Mutating a minibinder against an Actinomycetes PKD domain-containing protein

The target is a PKD domain-containing protein from an Actinomycetes bacterium.

Target sequence: MMRGYHCSAETTFDYHLRIAWQQMPIAPHTITLQPDTGWVFANVPTIAMVDREPRQLPTTILGRAVLIRANPGAMTWTWGDGTTTITYDRGNPYPNQTLTHTYAYSEGDVVITLTSTWSGEYSLDGGTTWRPAPGTARTDSTPIPLTVYNPHTHIAACDTNGNCRS

Starting binder: MRKALYLPIPGVESDDPDGYQVVAFEDTDTGEFVLAEDEGLLDVDKLRAIGMEPEIFRYIARILMKQALAQ

The two are predicted to dock like this:
């Protein structure tokens, strides 16, 4: 607790709200990839997305019911190949994908990481109206290991019935 | 006559019948392509067994086919 001096503009409620927001447990975004096989092909865009929902926490501050909400903010992706994407786009699944990453032609293991920011709001009336909470929060999603394969397409002569020469 | 394009499945030996999936055919007379799925030749059960949804495989296959033909 601050010794003996608060800013004259901060009430006891504002202080406890700030602490409650700072300490709010925020479930990180869950990463979904397409394909979701644990491996991807180089030169094929891997589709990425996250869940879209804000997080909410009902709590009590100075005997008063307060609802705190964390809204998704900027997301920083590292793709494990030295590249980074910073975006607000939470992605979409195939066929309407909006967030993709294409690995260069090289075999190897990578780890995808995601660090997300969150902005805070609070409601004193059960979620009817919301006011800003100061500061931002940060979460790290569970990293996703991937194996990148170089694709190998082969051309074989086949008859019109699909019978191919080995 | 048609050329078959197929994709090896990672982690399966190349001489195993389950080690590849035919993705498309090219008609050598016209140059037209037909996806294996459009002719009922896509093995959906095989794809799902390796954790691959068929619609995602089609997406991958179309991209790889376009790249292979450009080279």
């Amino acid at each position: 607790m601050m010794r003996g001096y608060h800013c004259s503009a901060e009430t006891t409620f504002d202080y406890h709200l700030r602490i409650a927001w700072q300490q709010m447990p925020i479930a990180p975004h869950t990463i979904t990839l397409q394909p979701d096989t644990g491996w991807v092909f180089a030169n094929v865009p891997t589709i990425a997305m996250v869940d879209r929902e804000p997080r909410q926490l009902p709590t009590t501050i100075l005997g008063r019911a307060v609802l705190i909400r964390a809204n998704p903010g900027a997301m920083t992706w590292t793709w494990g190949d030295g590249t980074t994407t910073i975006t607000y786009d939470r992605g979409n699944p195939y066929p309407n994908q909006t967030l993709t990453h294409t690995y260069a032609y090289s075999e190897g293991d990578v780890v995808i990481t995601l660090t997300s920011t969150w902005s805070g709001e609070y409601s004193l009336d059960g979620g009817t109206t919301w006011r800003p909470a100061p500061g931002t929060a940060r979460t790290d999603s569970t990293p996703i290991p991937l194996t990148v394969y170089n694709p190998h397409t082969h051309i074989a002569a086949c008859d019109t019935n699909g019978n191919c020469r080995s | 006559m048609r050329k078959a394009l197929y994709l090896p499945i990672p982690g399966v030996e190349s001489d195993d019948p389950d080690g590849y999936q035919v993705v498309a055919f090219e008609d050598t007379d016209t140059g037209e392509f037909v996806l294996a799925e459009d002719e009922g030749l896509l093995d959906v059960d095989k794809l799902r067994a390796i954790g691959m949804e068929p619609e995602i495989f089609r997406y991958i296959a179309r991209i790889l086919m376009k790249q292979a033909l450009a080279q």

All structures here are computed, and every verdict on binding rests on a prediction for the interface rather than a measurement.

Round 1 tries L41H, which scores level with the starting design. This binder loop position makes no lasting contact with the target as leucine or as histidine, which probably explains why the swap matters so little. The starting design remains the incumbent, the best design so far.

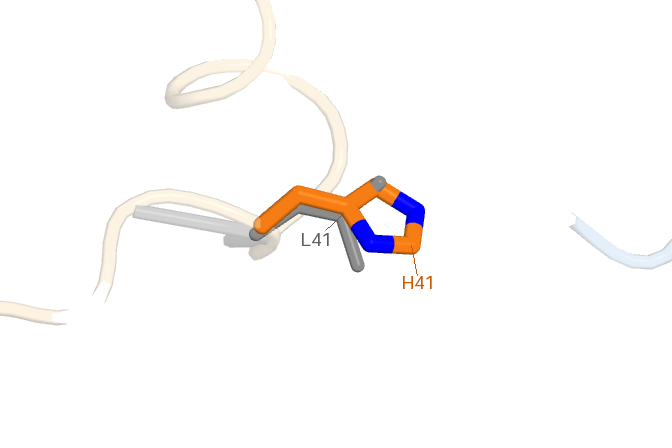
L41H, with no target residue near enough to draw; close-ups show the old side chain in gray, the new one in orange and target residues in blue. Each close-up shows one of several predicted models, with close polar atoms joined by dashes; some don't hold up in repeat predictions, and the text doesn't count them.

Round 2 makes A68Q in the binder's second helix, and the prediction is essentially unchanged. Alanine only grazes target T153, and the longer, polar glutamine does no more. The mutation is not kept.

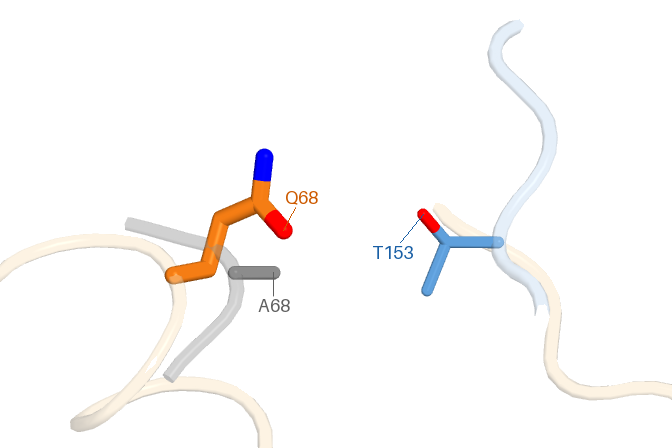
A68Q beside target T153.

In round 3, P10Q and I56G together score far below the incumbent. Binder loop residue P10 had rested against target W39, F41 and Y149, and helix residue I56 against target Q34, P35 and Y94. The variant cannot be placed with confidence. Both mutations remove nonpolar surface, and glycine may also loosen the helix, but their effects cannot be separated. Both are dropped.

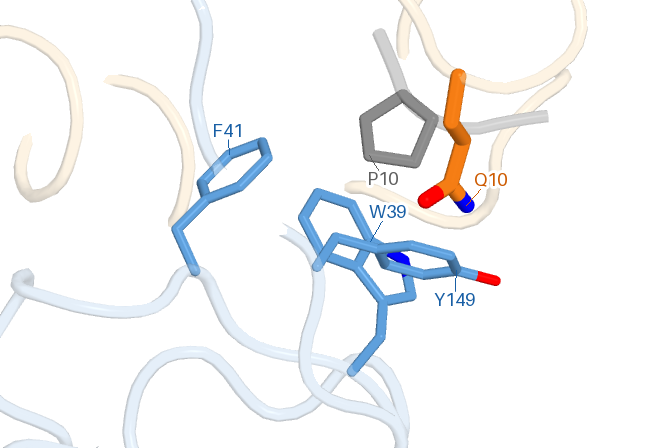
P10Q with target W39, F41 and Y149.

Round 4 brings A4S, which is predicted to boost binding. In the binder's first strand, serine keeps alanine's backbone hydrogen bond to target A156 and its contact with target C158. Farther off, binder L64 picks up target T153. A small hydroxyl may suit this strand pairing, though the local contacts show no clear cause. The S4 design becomes the incumbent.

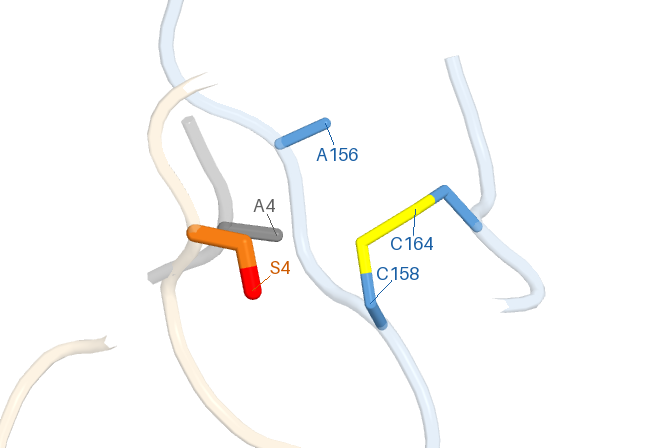
A4S with target A156, C158 and C164.

With E55F in round 5, the design comes out behind in the prediction. Phenylalanine lies against target Y94 just as glutamate did, while binder L64, farther along the second helix, loses target F41 and T153. The ring gains no new partner and may disturb how the helix sits. E55 stays.

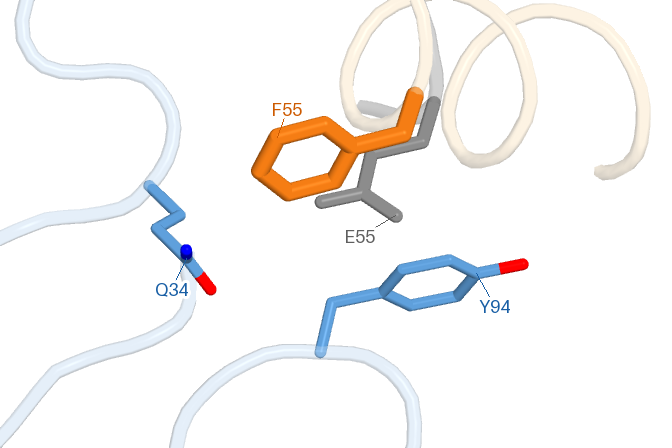
E55F near target Q34 and Y94.

Round 6 combines K3W and L64T and scores about even with the incumbent. On the binder's first strand, tryptophan extends lysine's contact with target I155 to A156 and A157. On the helix, the shorter threonine gives up leucine's packing against target F41 and only skims V44, P151 and T153. A gain may offset a loss, or both may be minor. Neither mutation is carried forward.

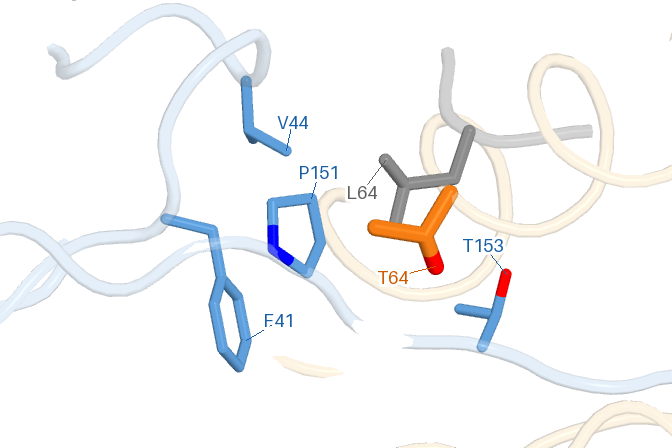
L64T with target F41, V44, P151 and T153.

Y59I, in round 7, is predicted to diminish binding sharply. The binder's tyrosine hydrogen-bonds to the backbone of target P45 and lies against target I47 and Y94. Isoleucine retains only Y94, and binder I60 and L64 also lose some packing. This site seems to need the ring's reach and its hydroxyl, which a branched aliphatic side chain cannot supply. Y59 is retained.

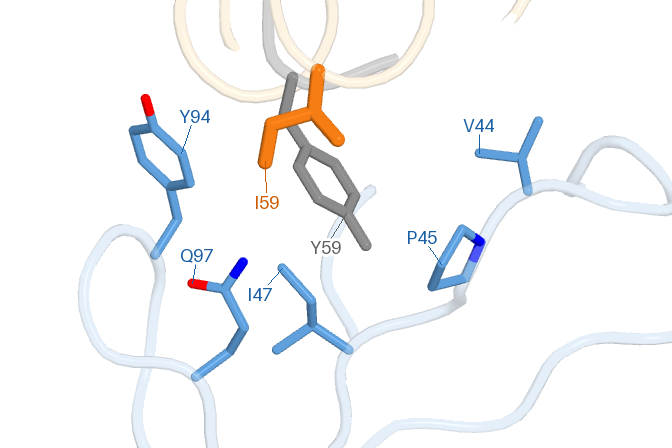
Y59I among target V44, P45, I47, Y94 and Q97.

Round 8 tests K3M, and it scores below the incumbent. Like tryptophan before it, methionine spreads from target I155 to A156 and A157, but binder P8 loses target H154 and binder L64 loses target T153. Wider contact at position 3 has not improved the prediction in either variant, and lysine stays.

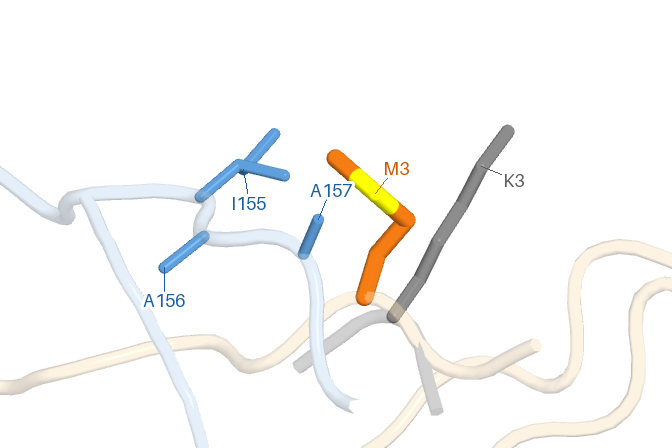
K3M beside target I155, A156 and A157.

Round 9 pairs S4A with R62A and comes out behind in the prediction. Alanine at binder position 4 now only brushes target A156 and C158, and the backbone hydrogen bonds from binder positions 4 and 6 to target A156 and H154 are gone. On the helix, R62A removes a marginal contact with target Y94. The frayed strand pairing is a plausible cause, though either mutation could contribute. The pair is discarded.

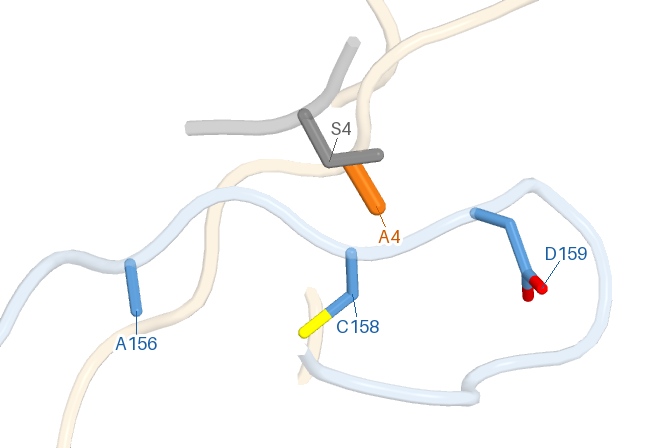
S4A with target A156, C158 and D159.

In round 10, I9L plus E55D scores above the incumbent. Isoleucine in the binder loop had no stable partner, whereas leucine reaches target W39 and F41, perhaps because branching farther from the backbone fits these rings better. Aspartate keeps glutamate's charge and its contact with target Y94. The new packing is suggestive, but neither mutation is tested alone. Both join S4 in the new incumbent.

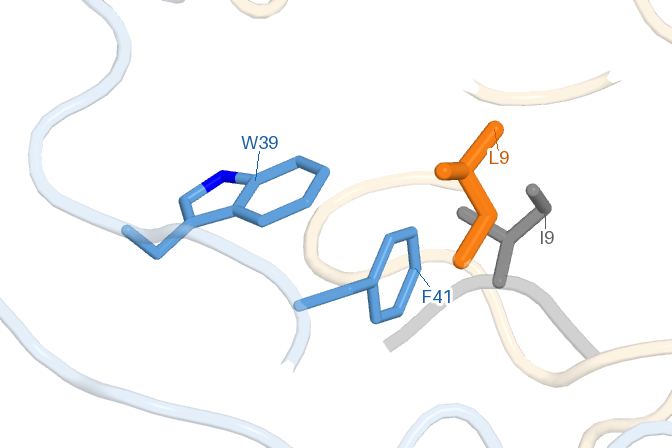
I9L beside target W39 and F41.

Round 11 introduces R2K and P10L, a pair predicted to diminish binding. Lysine preserves the binder strand's backbone hydrogen bond to target C158. Leucine, however, loses proline's hold on target W39, F41 and Y149, and binder L7 loses F41 too. The contacts point toward position 10, without excluding a cost from R2K. The incumbent stands.

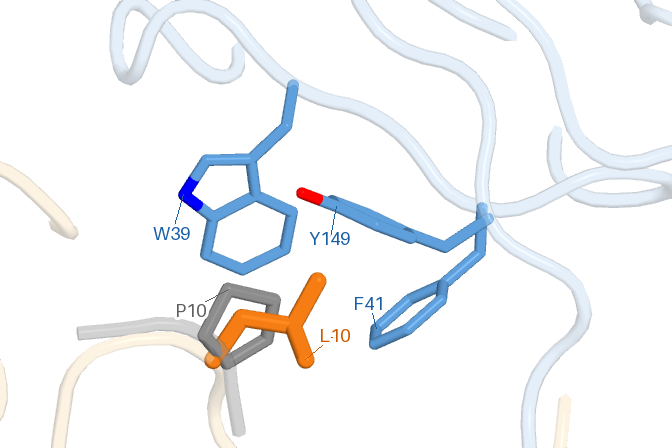
P10L with target W39, F41 and Y149.

Round 12 makes the reversion S4A by itself, and the result scores below the incumbent. The backbone hydrogen bond to target A156 survives, but binder M1 loses target D159 and R165, and binder L7 loses target T153. This agrees with round 4 and suggests that serine subtly helps seat the strand. S4 is kept.

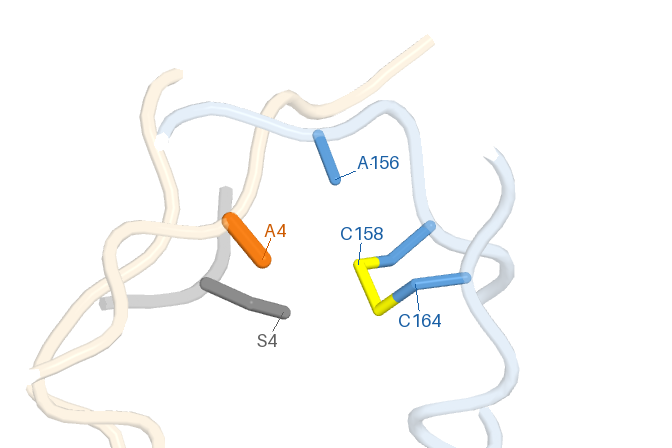
S4A near target A156, C158 and C164.

Round 13 tries P8K, which is predicted to boost binding greatly. Proline, just past the binder's first strand, touches target H152 but has no backbone NH to donate. Lysine keeps the contact and adds a backbone hydrogen bond with H152, extending the pairing between the chains. Binder L5 gains target I155 and binder Y20 gains target H152 and T153, while binder M1 lets go of target C158, D159 and R165. Freeing the backbone probably contributes, and the lysine side chain may as well. This design takes over as the incumbent.

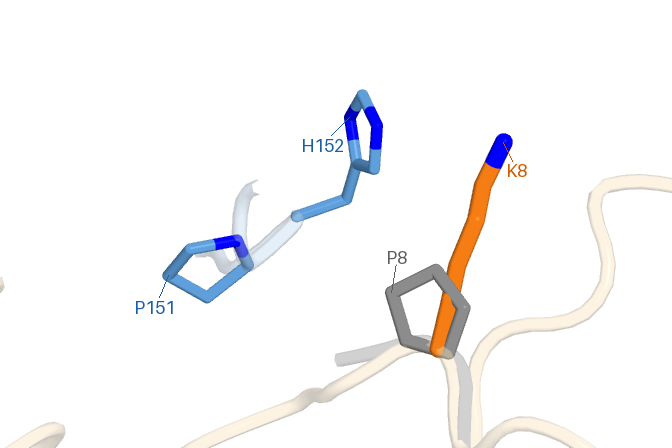
P8K with target P151 and H152.

L5V follows in round 14 and comes out far behind in the prediction. Leucine on the binder strand spans target T153 and I155, while the shorter valine reaches only T153. Binder Y20 loses target H152 and T153, and binder A68 loses target I155. Valine generally suits strands, but here length appears to matter more, and L5 stays.

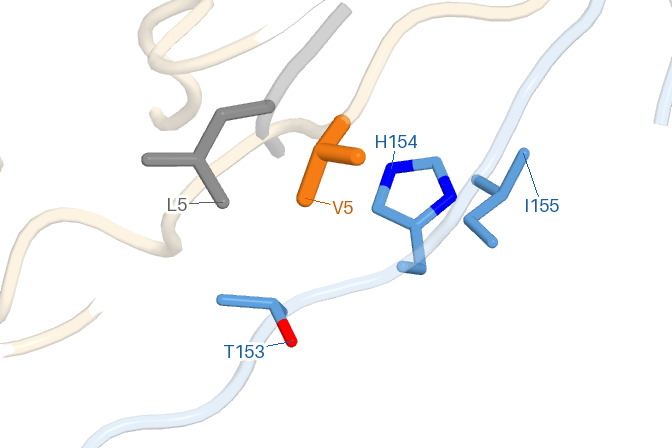
L5V beside target T153, H154 and I155.

In round 15, P10I scores well below the incumbent, by a large margin. Isoleucine keeps none of proline's contacts with target W39, F41 and Y149. The binder shifts position, and its S4 loses the hydrogen bond to target A156. As with leucine, being hydrophobic is not enough, so proline's compact ring and the bend it imposes are probably what fit. P10 remains.

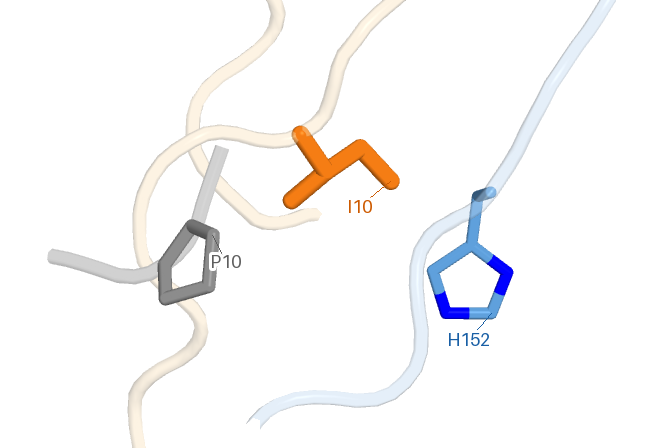
P10I with target H152, the old binder laid onto the new pose.

Round 16 makes G51Y, and predicted binding is greatly diminished. The glycine sits in a binder loop at the edge of target D36 and T37, and with tyrosine there the complex has no reliable arrangement. The ring may crowd the target, or the loop may need backbone angles that favor glycine. The mutation is dropped.

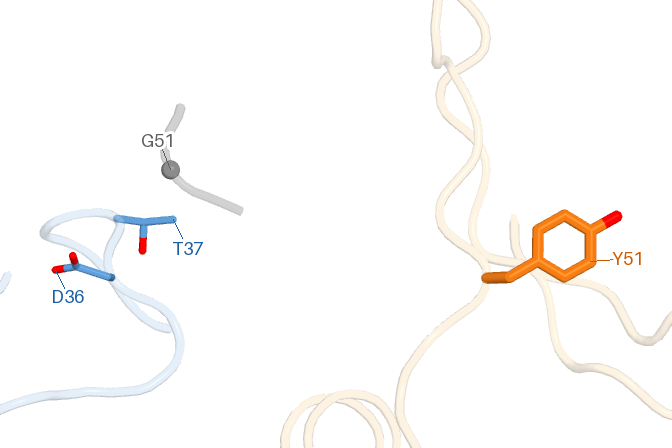
G51Y near target D36 and T37, the variant laid onto the earlier design's pose.

With Y6N in round 17, the design scores far below the incumbent. Asparagine keeps the binder strand's backbone hydrogen bond to target H154 but loses tyrosine's packing on H154 and A156. Binder Y20 also parts from target H152, T153 and H154. The pairing apparently needs a broad side chain covering it, so Y6 is retained.

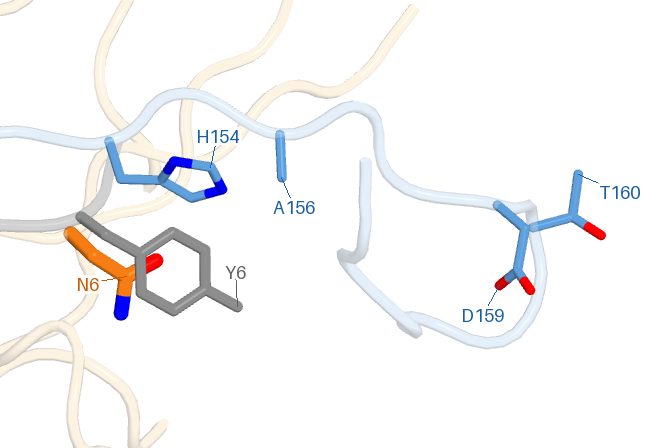
Y6N with target H154, A156, D159 and T160.

Round 18 combines K8A and I50F and comes out a long way behind in the prediction. Alanine still makes the backbone hydrogen bond with target H152 but no longer packs against it, and the binder's L5 and Y20 lose contacts along the same stretch. In the first helix, phenylalanine only skirts target T37 and W39, as isoleucine did. Lysine's side chain may therefore matter beyond the backbone bond, although I50F could share the blame. Neither is kept.

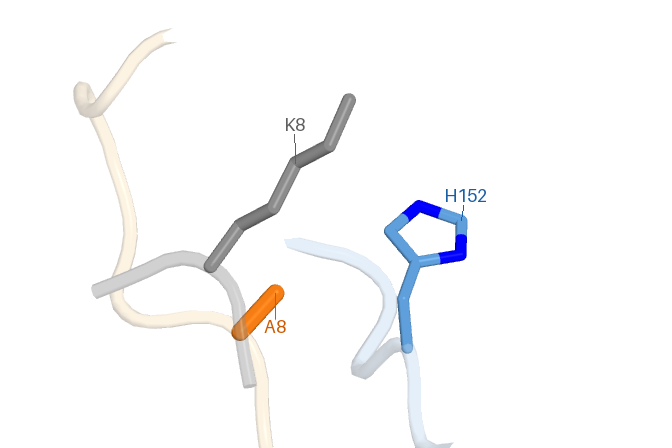
K8A beside target H152.

Round 19 applies L7Y and Q67E, which together are predicted to diminish binding severely. Tyrosine on the binder strand keeps target T153 but trades F41 for H152, and neighboring binder K8 loses its hydrogen bond and packing with H152. On the helix, glutamate lacks glutamine's amide donor, and the hydrogen bond to the backbone of target N43 disappears. Either change could account for the drop, and the incumbent is unchanged.

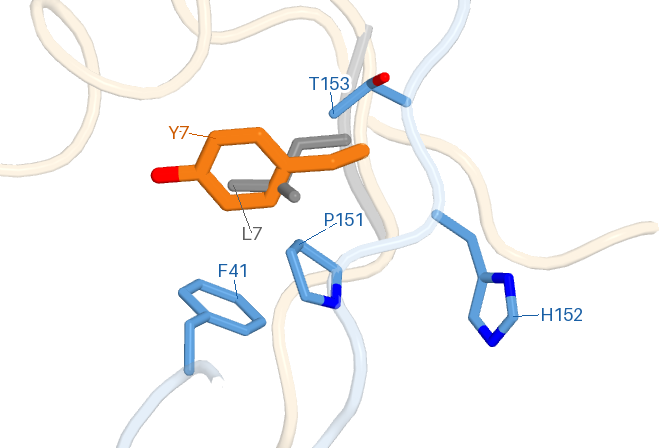
L7Y among target F41, P151, H152 and T153.

The best design is the one from round 13, carrying A4S, P8K, I9L and E55D. It scores far above the start, and its interface is predicted with confidence, although the L9 packing seen in round 10 does not persist in it.

Final binder: MRKSLYLKLPGVESDDPDGYQVVAFEDTDTGEFVLAEDEGLLDVDKLRAIGMEPDIFRYIARILMKQALAQ

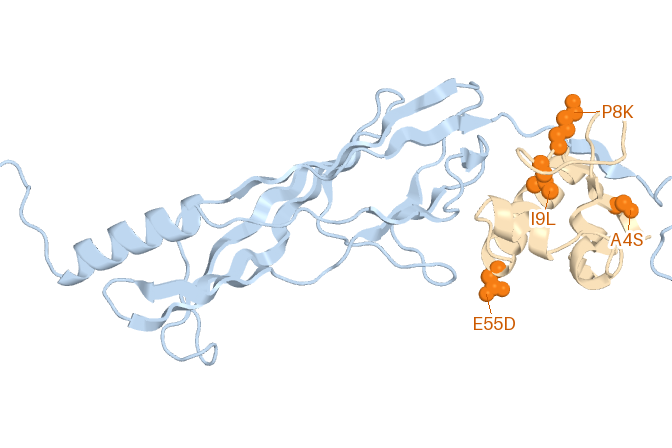
The final complex, with the target in pale blue, the binder in pale orange and side chains that differ from the start as orange spheres.

Against this target, the predictions favor a binder strand that pairs with target H152 to A156 through backbone hydrogen bonds from binder positions 4, 6 and 8. Serine is preferred over alanine at 4, and lysine over proline at 8. Side chains should cover that pairing: leucine at 5 to reach target I155, tyrosine at 6 over target H154 and A156, and probably leucine at 7 toward target F41, with binder Y20 alongside. Proline at 10 best fits the target's aromatic W39, F41 and Y149.

On the second helix, the predictions favor tyrosine at 59 to reach the backbone of target P45. The best design also keeps nonpolar I56, I60, I63 and L64 across the target surface around P35, F41, V44 and Y94, and the Q67 donor toward target N43, though none is tested alone and L64T is tolerated alongside K3W. The changes to avoid are shorter side chains at 5, 6 or 59, replacement of P10, an aromatic ring at 51 or 55, and methionine at 3.